# A minibinder against a bacterial fascin domain-containing protein

The surface that the binder covered on its target, a bacterial fascin domain-containing protein, consisted mostly of loops, with short stretches of strand between them. The binder had 71 residues, forming an N-terminal loop and three helices. No assay was performed: all structures and outcomes described here were computed.

Target sequence: MLNFIGQFVFISAHGRLLQAHTDGEMHASQEVQNPGEEERWNVYVWPDGQISLQNFRTNLWLCAEPSGRAICDRTAPASWEQWRLYAGGDKTTVCLRSAHSTWLCAQPPAQDTQYGGEVIADRRNAAAWEHFTMVPSAGQPIKNQTWWNTVGDVLKAAETILPIIVGA

Starting binder sequence: MLKHIPYSEFVKLRKKVAKDTKDMSIEELKKFIEFLSSPKFSSNKDIQYYLMAARYVLGKRLAKELLKKYQ

Co-folded model of the target and the binder:
Amino acid sequence: MLNFIGQFVFISAHGRLLQAHTDGEMHASQEVQNPGEEERWNVYVWPDGQISLQNFRTNLWLCAEPSGRAICDRTAPASWEQWRLYAGGDKTTVCLRSAHSTWLCAQPPAQDTQYGGEVIADRRNAAAWEHFTMVPSAGQPIKNQTWWNTVGDVLKAAETILPIIVGA
Amino acid sequence: MLKHIPYSEFVKLRKKVAKDTKDMSIEELKKFIEFLSSPKFSSNKDIQYYLMAARYVLGKRLAKELLKKYQ
């Protein structure tokens, strides 16, 4: 029932890449230059328009626990690994809302740039730190009409700018 | 240390920073960010908000380079 829509990086409001470590812990602390496998996300869409994010390195799924913890340690996507995508008001970013009606948030990185930037899913409102720029990180066939319709439906629901997704 | 700001304020701030830095290369922008990151500015809230937006602007420029690489 899941449809793959592409591999993406997610850039936080602090200009850093969403990353899951091999232990599942979530940070957005890496620079945007050469995304490693931990910063690349296979994104899938469900029939109801929600998405699930699978880390490219671990093949594990991003989960929002009821406590507000964000952790990428699930082996299969269930309700806590399904996120609804919303566009920011200026249509250049997206927000991810959990099954608990909370928002994914990337906190500021530490001064040394390699640490800090904890990612959590406990925010009740989507302010600056809950907005991410979603950018394709691997070439995908855009000519497949089904794939394009799936991406278009997700982007229309989120009101995200299509040129980023299609590489224009 | 940085207070969370509304998204609309962040949009205004990053538009200002993008305009201020439009003639900088990626390398120049990296050096500018490094300068603003020095400890002597760590308690200046206005500089810290500007710095957050500057890091965002750098991230967007690097994303555009990434898109060229993978198209």
């Amino acid at each position: 029932m899941l449809n793959f829509i592409g591999q993406f990086v997610f850039i936080s409001a602090h200009g850093r890449l969403l990353q899951a470590h091999t232990d599942g812990e979530m940070h957005a602390s890496q620079e945007v230059q050469n995304p490693g496998e931990e910063e690349r996300w296979n994104v899938y869409v469900w029939p109801d328009g929600q998405i699930s994010l699978q880390n490219f390195r671990t093949n594990l799924w991003l989960c929002a626990e009821p406590s507000g913890r964000a952790i990428c340690d699930r082996t299969a996507p269930a309700s806590w690994e399904q996120w609804r995508l919303y566009a920011g008001g200026d249509k250049t970013t997206v927000c991810l809302r959990s099954a608990h009606s909370t928002w994914l948030c990337a906190q500021p990185p530490a001064q040394d740039t390699q640490y800090g930037g904890e990612v959590i899913a406990d925010r009740r409102n989507a302010a600056a730190w809950e907005h991410f720029t979603m950018v394709p990180s691997a070439g995908q066939p855009i000519k497949n009409q089904t794939w394009w319709n799936t991406v278009g439906d997700v982007l229309k629901a989120a009101e995200t700018i299509l040129p980023i997704i299609v590489g224009a | 240390m940085l207070k969370h700001i509304p998204y609309s304020e962040f949009v205004k701030l990053r538009k200002k920073v993008a305009k201020d830095t439009k003639d900088m290369s990626i390398e120049e922008l990296k050096k500018f960010i490094e300068f603003l990151s020095s400890p002597k500015f760590s308690s200046n809230k206005d500089i810290q908000y500007y710095l957050m937006a500057a890091r965002y602007v750098l991230g967007k420029r690097l994303a555009k380079e990434l898109l060229k690489k993978y198209q």

At the start, the binder's N-terminal loop lay along target A127 to E130, and helix 1 faced the target loop carrying D90. Helix 2 reached target Q33, while helix 3 ran from target A13 and H14, across T133 and V135, to A138. In each round, a script made replacements in the baseline, the best design up to that point, and the result was compared with that baseline.

## Helix 3 and the target strand at T133

Round 1, Y56R+L62E, gave a large predicted loss. In helix 3, Y56 had rested on target A13 and hydrogen-bonded to T133, while L62 had covered target V32 and Q33. The variant could not be placed reliably on the target. Charged side chains may have suited these largely nonpolar contacts poorly, although the two effects could not be separated.

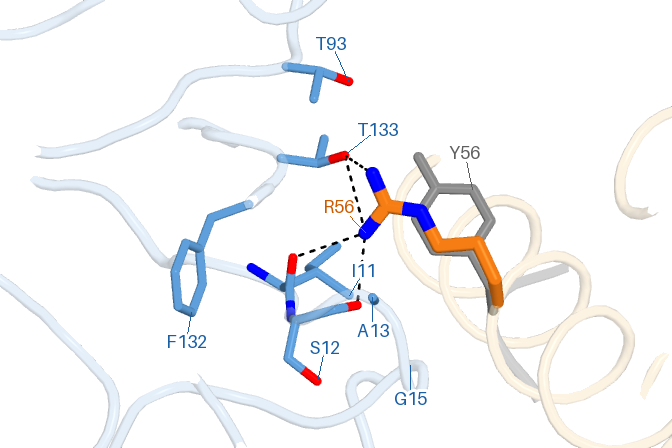
Y56R near target A13 and T133, with the old side chain gray, the new one orange and target residues blue, as in the other close-ups. These views use one predicted model apiece and draw its polar contacts as dashes; some don't hold up in repeat predictions, and the text doesn't count them.

In round 2, K60M was predicted to improve binding. The helix 3 lysine had lain against target T133, and methionine kept that contact while also reaching I11. An uncharged, flexible chain probably suited these strand residues better than one ending in a positive charge. M60 entered the baseline.

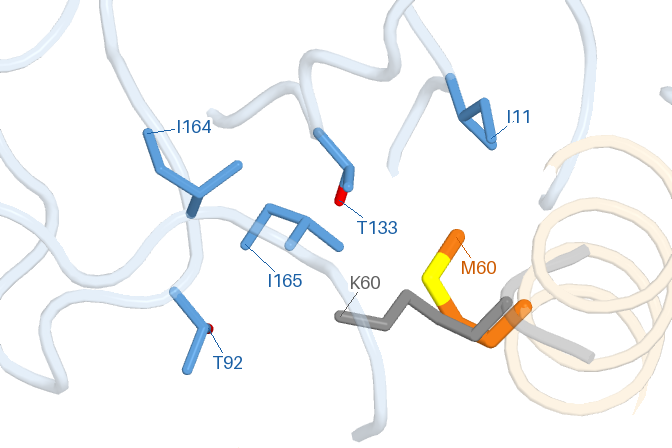
K60M with target I11 and T133.

I5M+A63P, in round 3, was strongly disfavored by the calculation. Binder I5 had formed a backbone hydrogen bond with target A128, and A63 had sat against target V135; no dependable binding geometry remained. Methionine can make the same backbone bond, whereas proline tends to break a helix, so disruption of helix 3 was the likelier cause, though it was not tested alone.

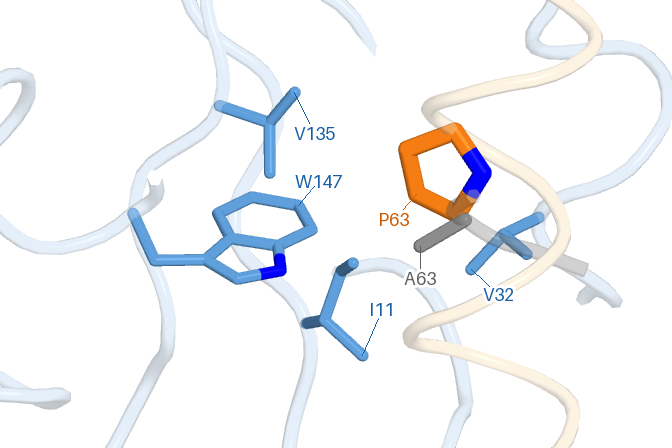
A63P with target I11, V32 and V135.

Round 4 tested M60F, which scored below the baseline. Methionine had touched target I11 and T133, but phenylalanine held no consistent contact with the target. Hydrophobicity alone thus appeared insufficient here, perhaps because a rigid ring could not settle against the strands.

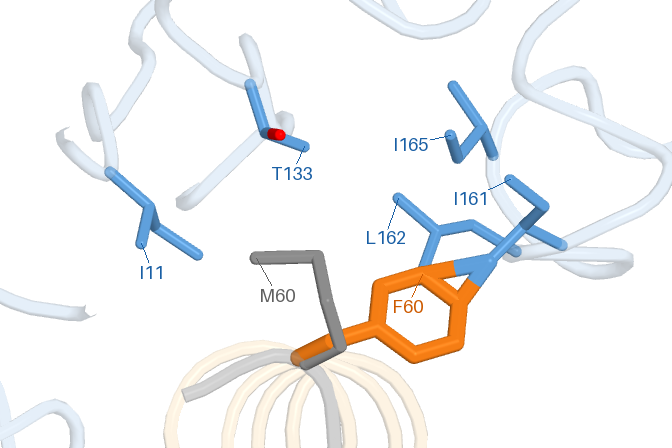
M60F with target I11 and T133.

## Helix 1 and the target loops at D90 and A128

F10V+K30Q, in round 5, was predicted to impair binding severely. F10 in helix 1 had covered target A13 and A128, whereas valine only grazed A128. In helix 2, the hydrogen bond from K30 to target Q33 dwindled to a marginal contact. Binder R14 gained a hydrogen bond to the target A13 backbone, but H4 lost its bonds to target W129 and E130, and I5 its bond to A128. The smaller valine may have loosened the neighboring N-terminal loop, although K30Q could also have contributed.

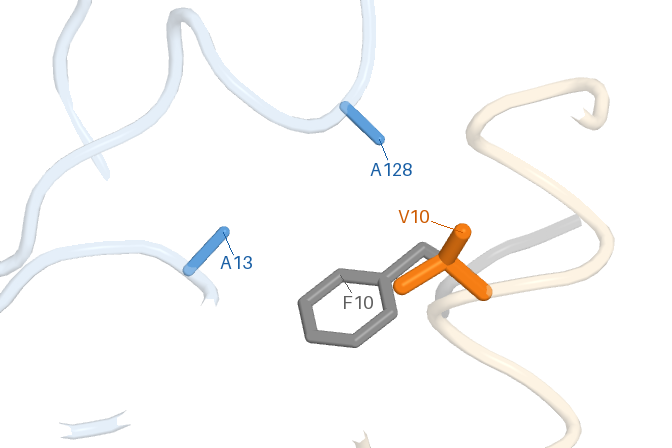
F10V with target A13 and A128.

Round 6 combined Y7F+L66F, for a predicted loss. Y7 in helix 1 had nestled among target G88, D90, T93, A128 and H131, hydrogen-bonding to D90 and T93. Phenylalanine still touched D90, T93 and H131 but made neither bond. In helix 3, F66 kept the leucine's contact with target P35 and added V32. Elsewhere, binder R14 let go of target T92, and L67 of P136. The missing hydroxyl was a plausible cause, without being isolated.

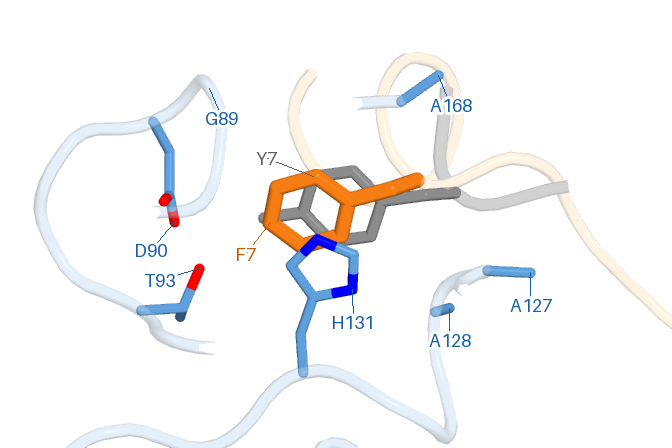
Y7F with target D90, T93, A128 and H131.

With Y7L+R14H, round 7 scored far below the baseline. Leucine touched only target G89 and H131 and lacked the tyrosine's hydrogen bonds. Binder R14 had formed a salt bridge with target D90 and a hydrogen bond to T92, but the shorter, mostly neutral histidine scarcely reached D90. Together, the replacements removed the polar links to this loop, which probably explained the result.

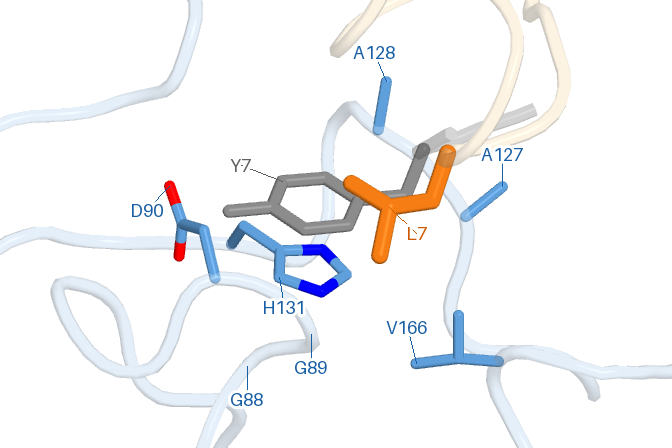
Y7L with target G89, D90 and H131.

Y7W, made alone in round 8, produced a large predicted loss. Tryptophan retained contact with target D90, T93, A128 and H131, but not the hydrogen bonds to D90 and T93. Binder R14 also lost its bond to target T92, and a new bond from binder Q48 to target Q111 did not compensate. The three variants at position 7 suggested that the site needed tyrosine's size and hydroxyl together.

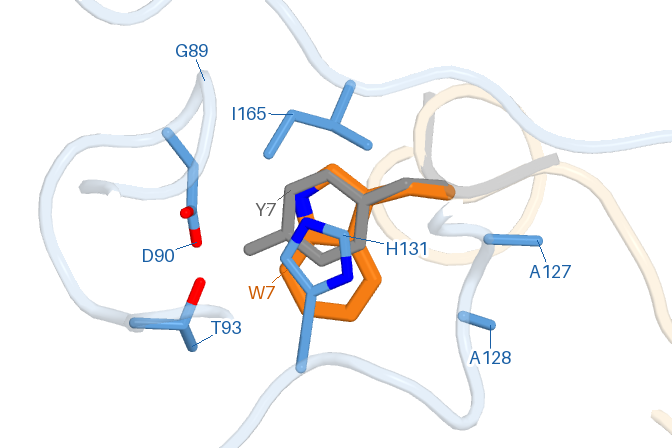
Y7W with target D90, T93, A128 and H131.

## Helices 2 and 3 along the target loops at H14 and V32

In round 9, G59K+L67F was heavily disfavored by the calculation. In helix 3, G59 had lightly brushed target I11, G15 and V32, and L67 had rested on target V135 and P136. The variant had no reliable placement. A lysine may not have fitted where glycine approached the target so closely, but the ring at position 67 could also have interfered.

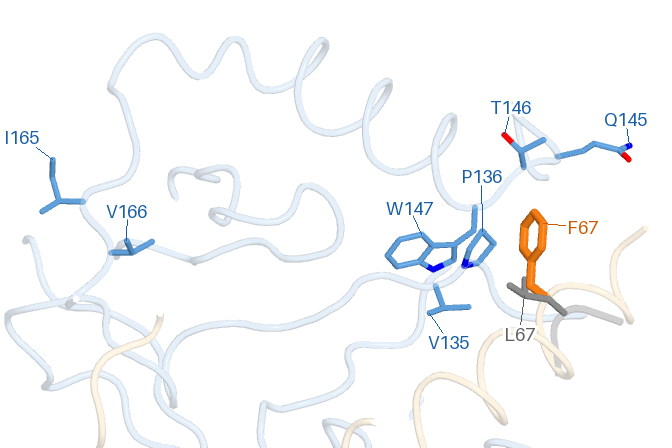
L67F with target V135, P136 and W147.

K30Y, in round 10, left predicted binding essentially unchanged and was not carried forward. The lysine's hydrogen bond to target Q33 gave way to a hydrogen bond and packing against E31, while binder L67 lost touch with target P136. This helix 2 position seemed able to trade one loop contact for another.

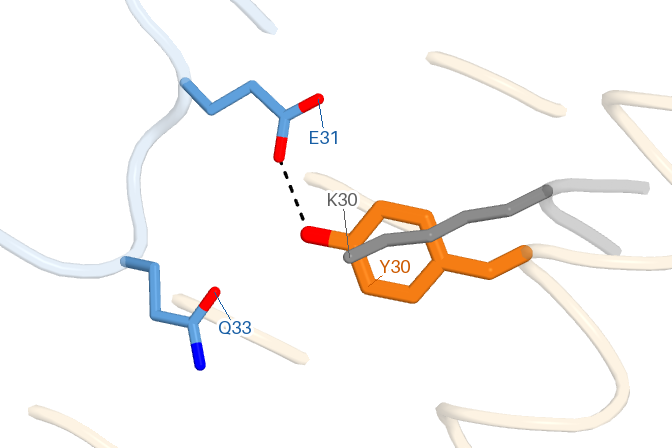
K30Y with target E31 and Q33.

Round 11 introduced M52Y, which was predicted to impair binding. Methionine in helix 3 had lain against target H14. Tyrosine kept that contact and added both packing and a hydrogen bond with target W129, so the contacts did not explain the loss.

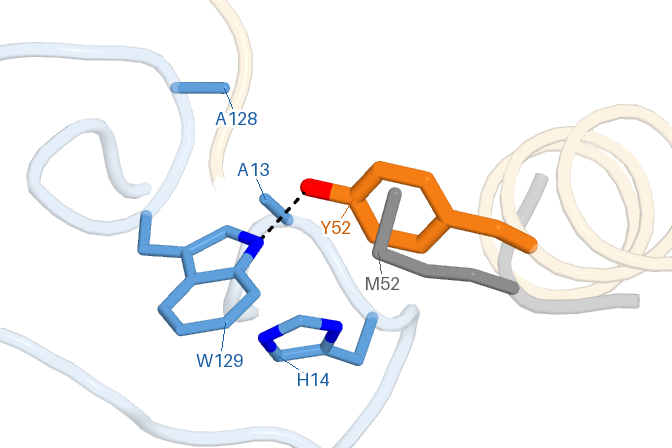
M52Y with target H14 and W129.

G59D, in round 12, scored far below the baseline. Where glycine had skimmed target I11, G15 and V32, aspartate left no credible arrangement of the complex. This single replacement suggested that there was little room for a side chain, and burying a charge may have added to the cost.

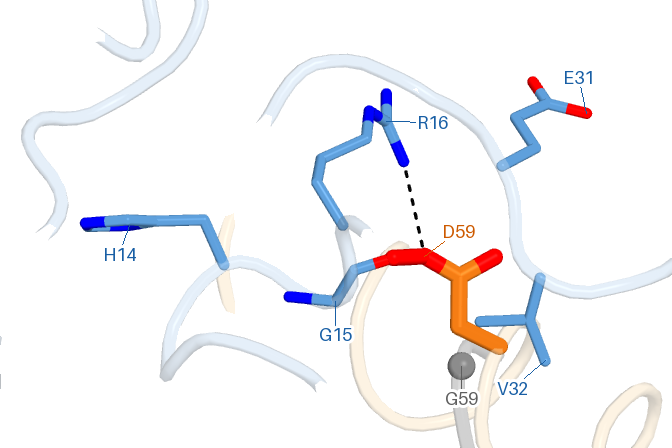
G59D with target G15, E31 and V32.

For A63L, in round 13, the calculation returned a loss. Leucine extended the alanine's contact with target V135 to I11 and V32, and binder Y70 gained target G139. However, binder L67 came away from target V135 and P136, and Y7 from G88. The extra bulk may have propped helix 3 away from the strand, making a local gain at the expense of neighboring contacts.

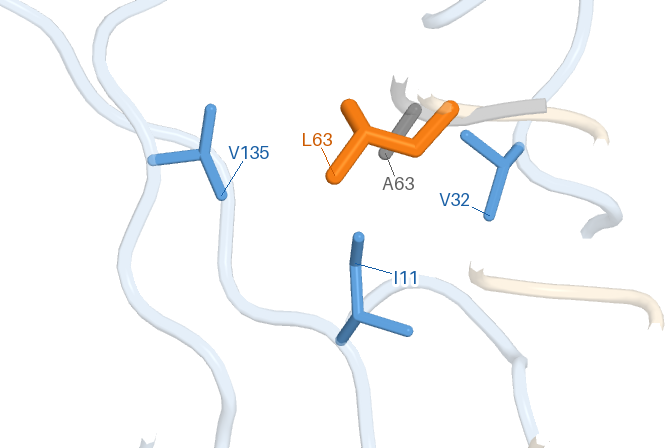
A63L with target I11, V32 and V135.

Round 14, Y56E+L66A, brought a large predicted loss. Y56 had engaged target A13 and T133, and L66 had covered target P35; without them, the binder's position became uncertain. As in round 1, a charge replaced the ring at position 56, consistent with a need for tyrosine there, but each time a leucine was removed as well.

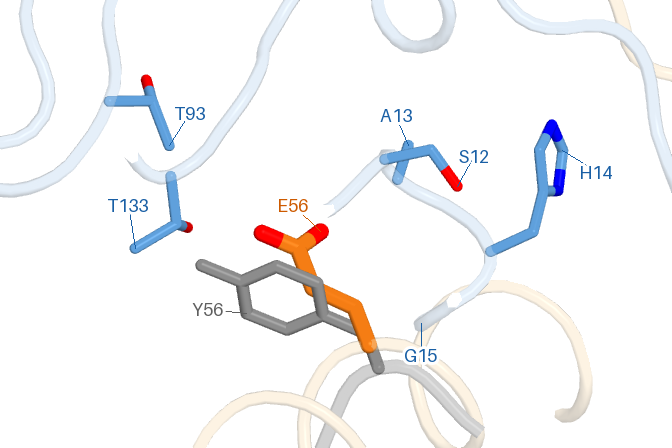
Y56E with target A13 and T133.

In round 15, M52L was predicted to impair binding sharply. Methionine had contacted target H14, whereas the leucine variant found no well-defined placement. Taken with M52Y, this suggested that the site preferred a slender, flexible side chain to a branched or aromatic one.

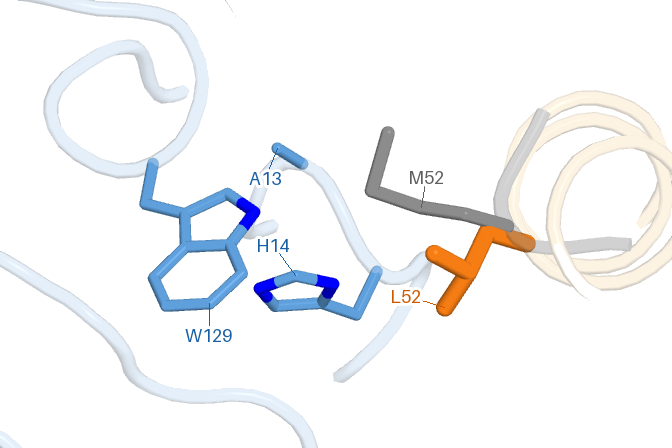
M52L with target A13, H14 and W129.

## The N-terminal loop and the length of helix 3

I5Y+M60L, in round 16, gave a predicted gain. Y5 preserved the backbone hydrogen bond to target A128 and added packing against it. The loop's contacts shifted: binder L2 and K3 now lay on target W129, while H4 left A127 and W129. L60 kept target T133 but lost the methionine's contact with I11. The gain may have come from the reseated loop, although neither replacement was tested alone. Both entered the baseline.

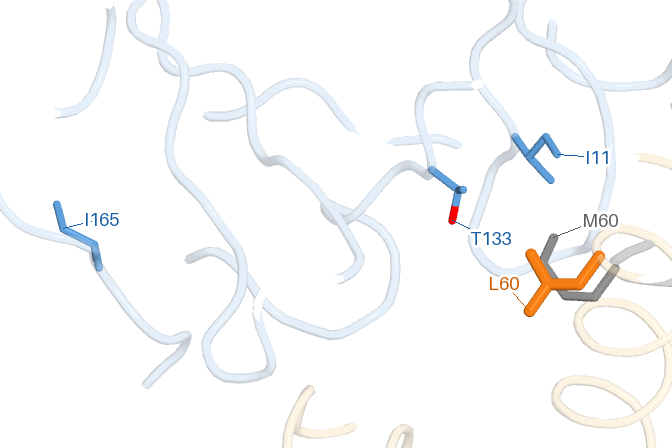
M60L with target I11 and T133.

Round 17 tested G59W, which the calculation strongly disfavored. The glycine's light contact with target I11, G15 and V32 gave way to a complex that could not be modelled with confidence. Since an uncharged side chain fared as poorly as aspartate, lack of space was the simplest explanation.

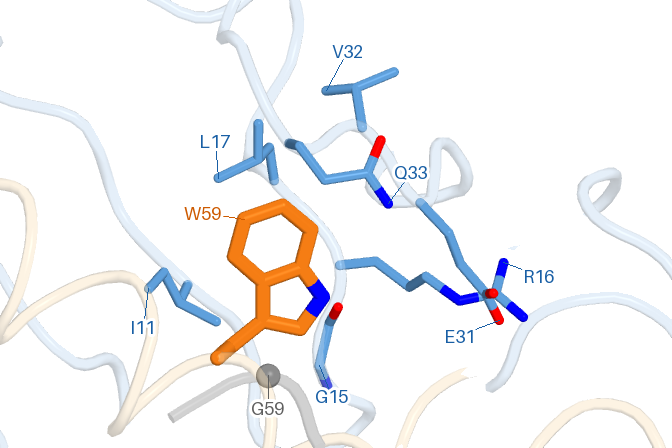
G59W with target I11, G15 and V32.

G59K+Y70S, in round 18, also scored far below the baseline. G59 had sat close to target I11, G15 and V32, and Y70, at the end of helix 3, had rested on target A138. No trustworthy placement emerged. Crowding at position 59 could have accounted for this by itself, leaving the value of Y70 unresolved.

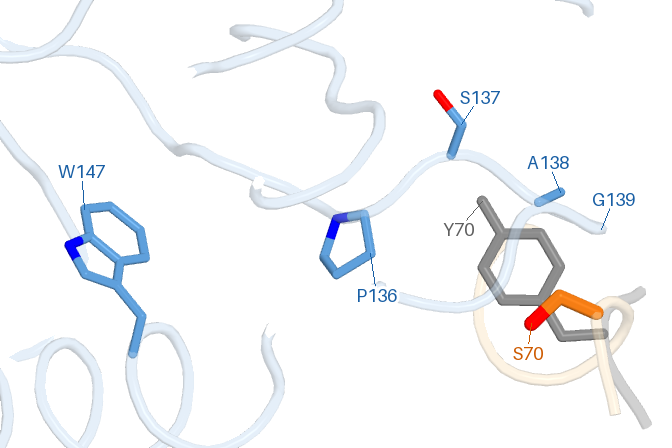
Y70S with target S137 and A138.

## The resulting interface

The best design was that of round 16, which differed from the start by I5Y+K60L. It scored far above the starting design, and its interface was predicted with confidence.

Final binder sequence: MLKHYPYSEFVKLRKKVAKDTKDMSIEELKKFIEFLSSPKFSSNKDIQYYLMAARYVLGLRLAKELLKKYQ

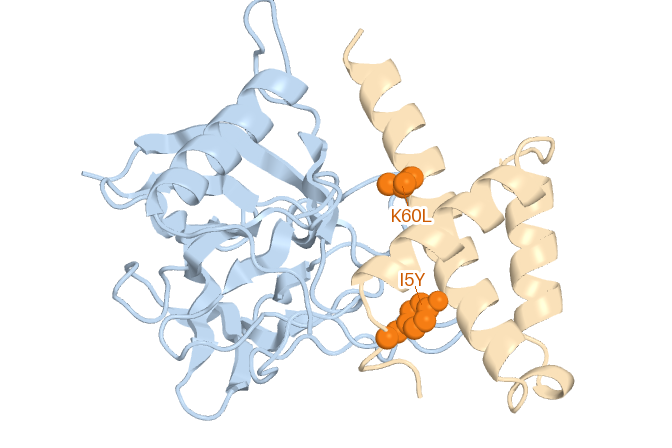
The whole final complex, with the target pale blue, the binder pale orange and the side chains that differ from the start as orange spheres.

On this target, the predictions favored a polar anchor at the D90 loop: binder Y7 hydrogen-bonding to target D90, T92 and T93, beside an R14 salt bridge to D90. Next to it, they favored F10 over target A13 and A128, and an N-terminal loop with Y5 on A128 and L2 and K3 on W129. The evidence for F10, R14 and Y5 came only from paired replacements.

Along helix 3, the predictions favored closely fitted, uncharged side chains: methionine at 52 against target H14 and W129, tyrosine at 56 against A13 and T133, and methionine or leucine at 60 against T133. Leucines at 62, 66 and 67 covered target V32, P35 and V135, respectively, though they and Y56 were never replaced alone. Position 59 was best left as glycine and 63 as alanine, while 30 accepted lysine or tyrosine. The changes to avoid, by these calculations, were loss of the Y7 hydroxyl, bulk at 59 or 63, leucine or tyrosine at 52, a ring at 60 and, less certainly, charge at 56 or 62 and proline within helix 3.